Biochemist: The target is a MobA-like NTP transferase domain-containing protein from Acidianus: MAGGKGSRLGTSYKPVINICGKPMILWIYDTIRQIVYERNIYIATLRIHNLLPILYKFFSERNFVFTSGIGYEYDILEAVRRVGFPVIVLPSDTPFVSLEDLLYLIFSCKSAICNLITKSKYVGISFWQSLNINDYSNIESRKEIINVNTEEDIITAINQCKRGNFEKNSNTLPI

The starting nanobody is: DVQLVESGGGLVQPGGSLRLSCAASESDFSRFALAWYRQGPGEQRELVAVISIKGRTHYADSVKGRFTISRDNAKNMVYLLMSNLRPEDTAVYYCNRLFAQPWGQGTQVTVSS

Structural biologist: Every structure and effect here comes from prediction, with nothing measured in a lab.

Biochemist: Numbering sequentially along each chain, the first round is T57L in the binder's CDR2, where threonine has no consistent target contact. Does it weaken or strengthen the grip?

Structural biologist: It greatly weakens the predicted grip. No reliable binding arrangement emerges, which the threonine's contacts don't explain.

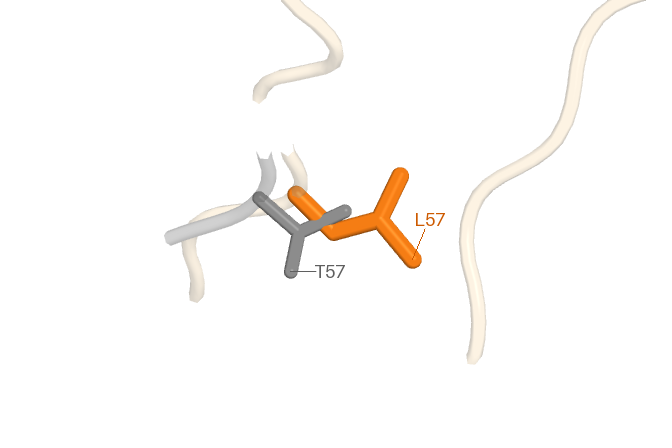
T57L, with the old side chain gray and the new one orange; target residues, blue in these close-ups, are too distant to appear here. The close-ups each come from a single predicted structure, whose polar contacts are dashed; the text counts only contacts that most of the models share.

Biochemist: Next door, H58 rests against the target's L103 and F107. How does H58P alter the interaction?

Structural biologist: The predicted interaction is greatly diminished, with no dependable placement of the binder. Proline restricts the backbone and lacks an amide hydrogen, so it may distort this stretch of CDR2.

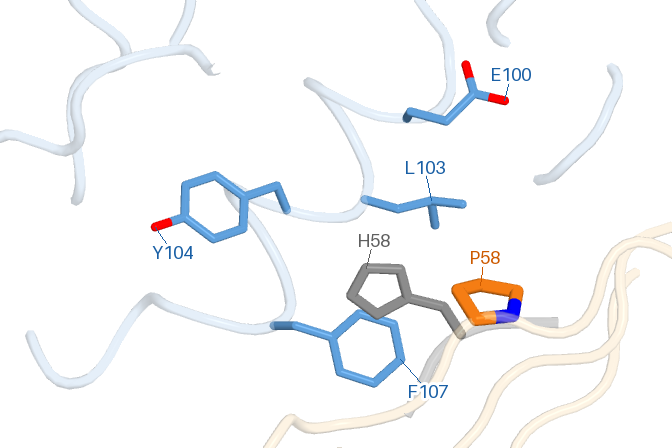
H58P with target residues E100, L103, Y104 and F107.

Biochemist: In CDR1, F32 lies against target Y37, while S52 in CDR2 grazes target Q34 and I35. Would you expect F32Y/S52T to bind less well than the baseline?

Structural biologist: No, comparable binding is expected, and the baseline stays. Y32 keeps the ring contact, and T52 also brushes target L99. Elsewhere, binder D61 forms a salt bridge with target R142 and binder F99 reaches target V36, without evident net benefit.

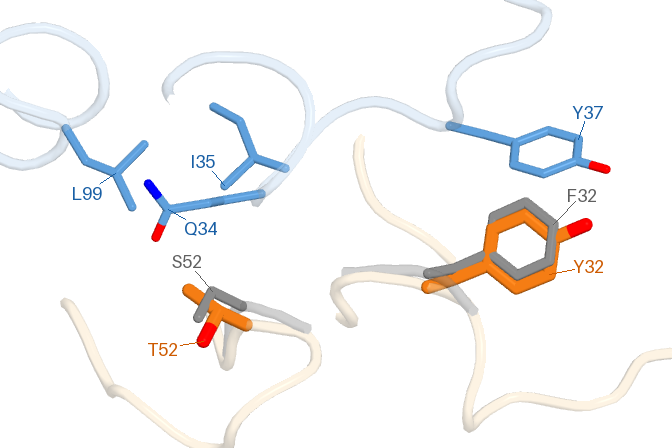
F32Y/S52T with target residues Q34, I35, Y37 and L99.

Biochemist: A33 in CDR1 sits on target I35, and F99 in CDR3 nestles among target G3, P86, I106 and F127. Is A33I/F99W a weaker or stronger partner?

Structural biologist: Far weaker, the prediction suggests, and no credible complex forms. Both substitutions add bulk, so crowding is plausible, but this round can't separate them.

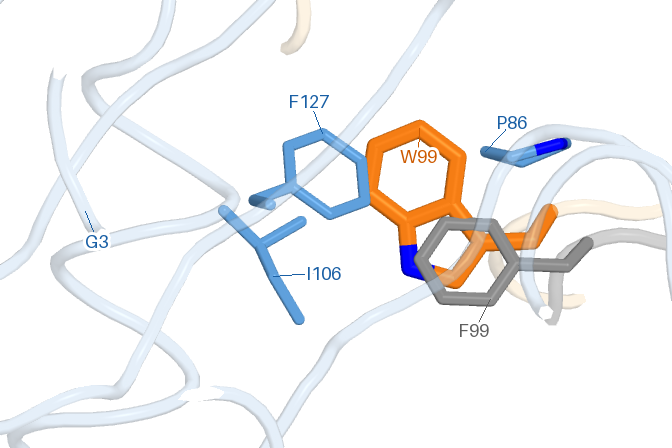
F99W with target residues G3, P86, I106 and F127.

Biochemist: Does F99V, at that same largely hydrophobic patch, loosen or tighten the grip?

Structural biologist: It loosens the predicted grip sharply, leaving the binder's position uncertain. Valine is hydrophobic too, but probably too short to span the surface that the phenyl ring covers.

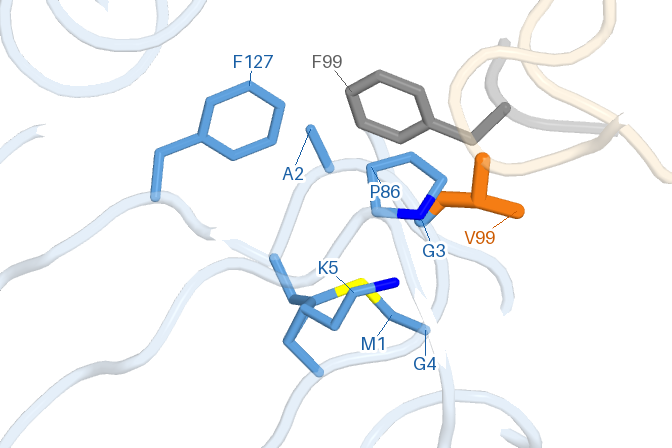
F99V with target residues including G3, P86 and F127.

Biochemist: What does A33I alone do, replacing the methyl group that meets target I35?

Structural biologist: The computed interaction is greatly diminished, again without a trustworthy arrangement. There seems to be too little room for a branched side chain. This substitution could account for the A33I/F99W result, so tryptophan's own effect remains unknown.

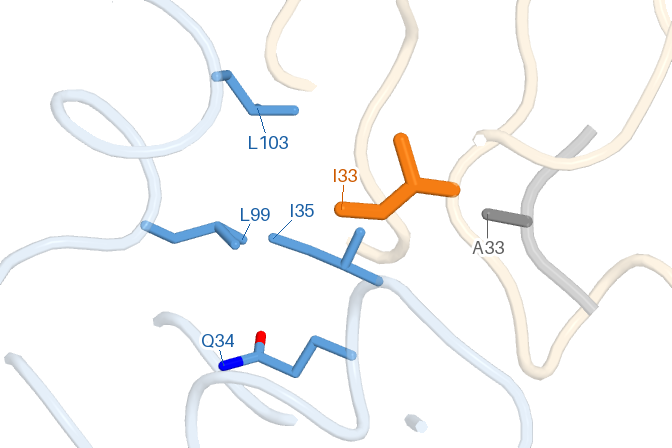
A33I with target residues Q34, I35, L99 and L103.

Biochemist: R31 in CDR1 both leans on target Y37 and hydrogen-bonds to it. Should we anticipate poorer binding from R31W?

Structural biologist: Yes, weaker binding is predicted. Tryptophan still lies against the tyrosine, but the hydrogen bond disappears. Arginine's flexible chain and polar tip may suit this spot better than a rigid ring.

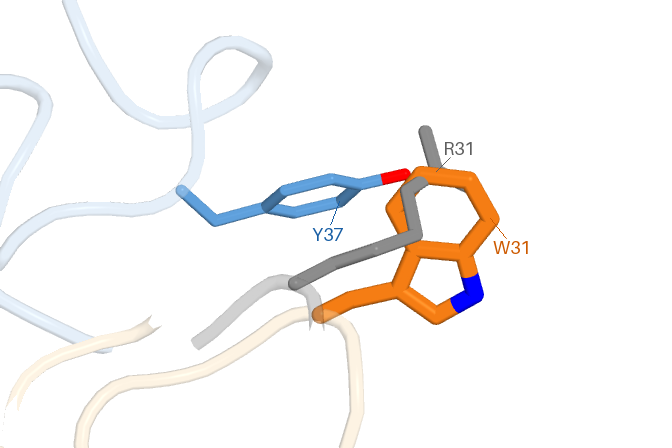
R31W with target residue Y37.

Biochemist: Now S52T/Y59F, both in CDR2. The serine skims target Q34 and I35, and the tyrosine skims target F107. Weaker partner or stronger?

Structural biologist: Stronger, by prediction, and it becomes the baseline. T52 adds a light touch on target L99, F59 still grazes F107, and binder H58 now meets target E100. An added methyl and a removed hydroxyl may suit these rather nonpolar surroundings, though neither substitution is isolated.

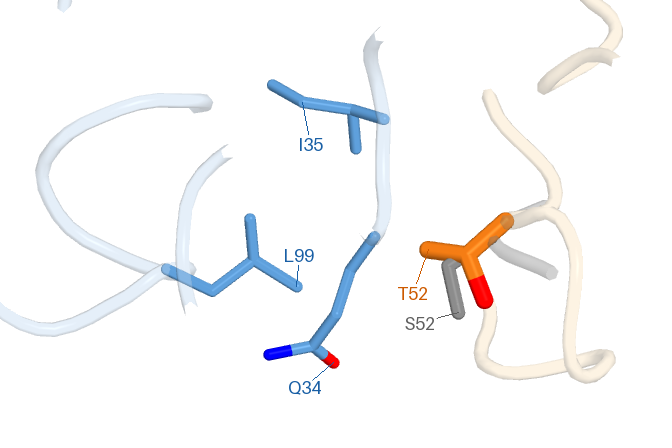
S52T with target residues Q34, I35 and L99.

Biochemist: In this baseline, F32 contacts target Y37, and F99 contacts target V36, P86, I106 and F127. Which way does F32I/F99Y move the grip?

Structural biologist: The modelled grip is much weaker. I32 still meets Y37, and binder D28 gains a hydrogen bond to it, while Y99 loses V36 but keeps the rest. Burying a hydroxyl in a greasy patch could be costly, as could losing the ring at 32; either or both may be responsible.

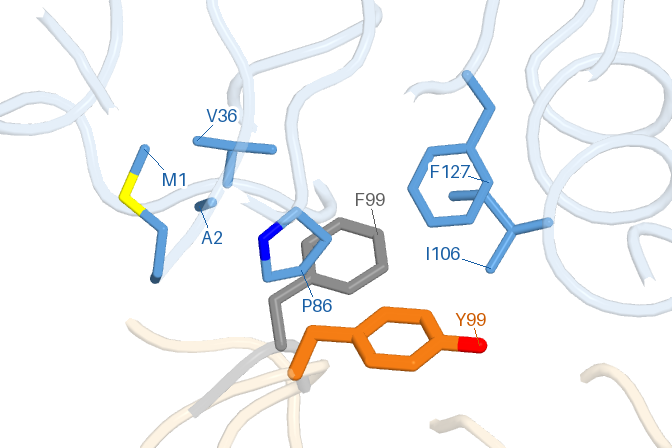
F99Y with target residues including V36, P86, I106 and F127.

Biochemist: R31 now simply rests on target Y37, and T52 lightly touches target Q34, I35 and L99. How does R31N/T52R change the interaction?

Structural biologist: It is diminished in the prediction. N31 stays on Y37, and R52 hydrogen-bonds to Q34 and presses against I35 and L99. However, binder I53 loses its packing and backbone hydrogen bond with Q34, and H58 leaves E100. The long arginine may push CDR2 out of place, although N31 could contribute to the decline.

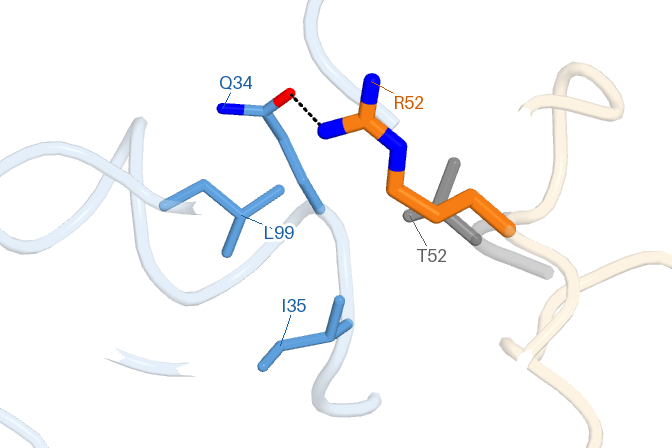
T52R with target residues Q34, I35 and L99.

Biochemist: H58 lies against target E100, L103 and F107. Would you expect H58A to bind less well?

Structural biologist: No, better binding is expected, and H58A joins the baseline. Alanine gives up E100 and L103, keeps F107 and meets I175, the target's last residue. A small side chain may let the target's tail settle alongside CDR2, without proline's backbone constraints.

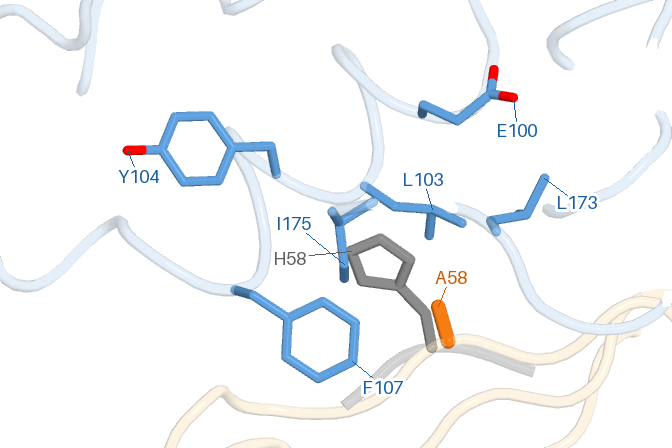
H58A with target residues including E100, L103, F107 and I175.

Biochemist: G55 in CDR2 just brushes target N171, and A58 touches target F107 and I175. Does G55T/A58E make a weaker or stronger partner?

Structural biologist: Much weaker, according to the prediction. T55 has no lasting contact. E58 lies on L103 and F107 and forms a salt bridge with target R142, but loses I175. Glutamate may crowd the tail, or threonine may strain a turn that needs glycine's flexibility. Either way, the salt bridge doesn't compensate.

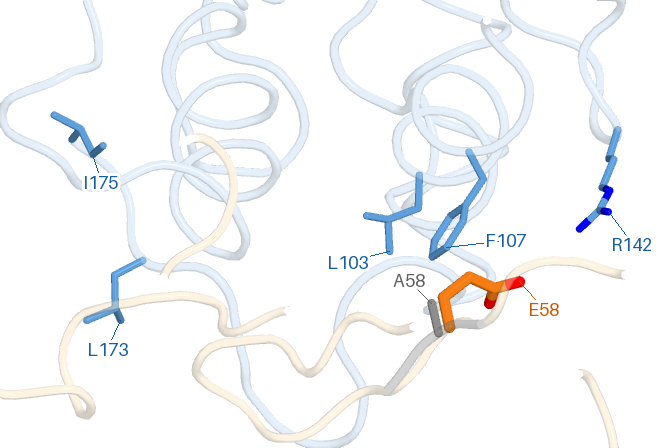
A58E with target residues L103, F107, R142, L173 and I175.

Biochemist: F32 sits on target Y37, and F59 now rests on target T172. Does F32Y/F59I weaken or strengthen the grip?

Structural biologist: It strengthens the predicted grip, and both substitutions are carried forward. Y32 stays on Y37, while I59 grazes target F107 and I175. Binder L47 gains target I106, and F99 gains target A2 and G3. The binder may seat more snugly, but I can't credit either substitution alone.

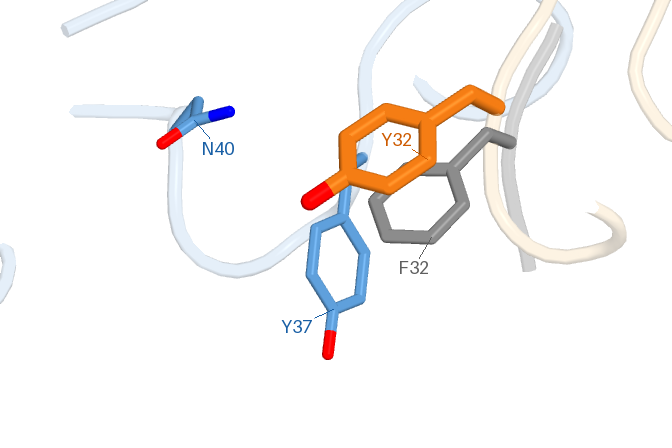
F32Y with target residues Y37 and N40.

Biochemist: T57 now makes backbone-to-backbone hydrogen bonds with target N171 and L173, and its hydroxyl bonds to the N171 backbone. What does T57L do in this setting?

Structural biologist: It leaves the predicted interaction essentially unaltered, so we keep threonine. Leucine loses the hydroxyl's bond but preserves the backbone pairing, and binder R31 regains its hydrogen bond to target Y37. Main-chain bonds to the tail may explain why a substitution so damaging in the starting design is tolerated here.

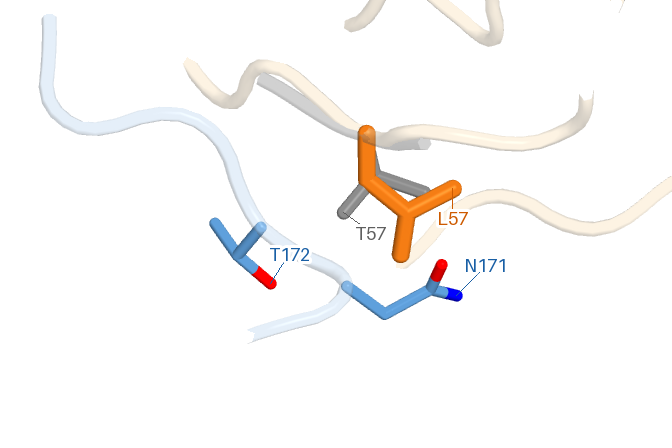
T57L with target residues N171 and T172.

Biochemist: With A58 against target F107 and I175, would you anticipate poorer binding from A58L?

Structural biologist: Yes, far weaker binding is predicted. The binder shifts, and L58 meets target E100, L103, N171 and L173 instead. Binder L47 and V50 trade target I106 and F107, respectively, for L173. The binder's own Y37 reaches F107, while Y32 leaves the target's Y37. Leucine seems too bulky, consistent with alanine also outperforming histidine.

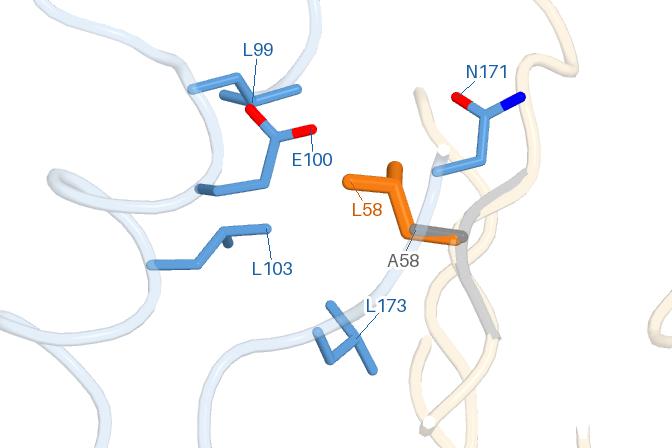
A58L with target residues L99, E100, L103, N171 and L173, the old binder overlaid on the new pose.

Biochemist: Which design comes out best overall?

Structural biologist: The one carrying F32Y/S52T/H58A/Y59I relative to the start. Its predicted binding is far better, with a confidently modelled interface: DVQLVESGGGLVQPGGSLRLSCAASESDFSRYALAWYRQGPGEQRELVAVITIKGRTAIADSVKGRFTISRDNAKNMVYLLMSNLRPEDTAVYYCNRLFAQPWGQGTQVTVSS

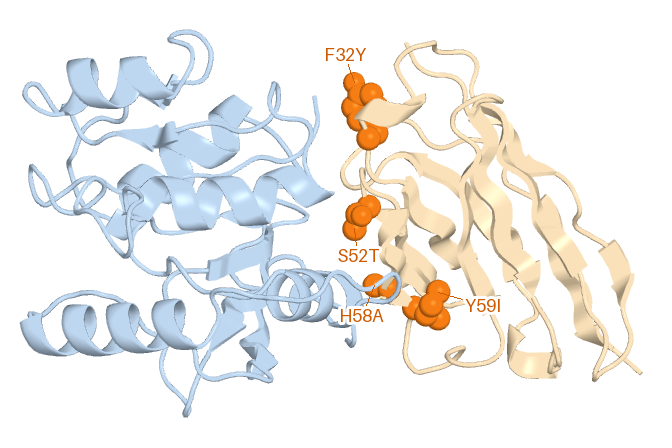
The final complex, with the target pale blue, the binder pale orange and the substituted side chains as orange spheres.

Biochemist: So what does this target want from a binder?

Structural biologist: The predictions favor phenylalanine at binder position 99, filling the hydrophobic patch around target V36, P86, I88, I106 and F127. They favor alanine at 33, which joins T52 and L98 against target I35, and alanine at 58, beside target F107 and I175. The binder's L47, V50 and A60 complete the nonpolar cover over F107.

At target Y37, arginine at 31 and an aromatic ring at 32 fare best. CDR2 supplies backbone hydrogen bonds, from I53 to target Q34 and from T57 to target N171 and L173. Threonine at 52 and isoleucine at 59 belong to the favored combination, though neither is tested alone.

The predictions argue against bulk at 33 or 58, proline at 58, valine at 99 and tryptophan at 31. Arginine at 52, threonine at 55, and tyrosine or tryptophan at 99 are suspect, but appear only in pairs. Overall, a close fit seems to matter more here than an extra salt bridge or side-chain hydrogen bond.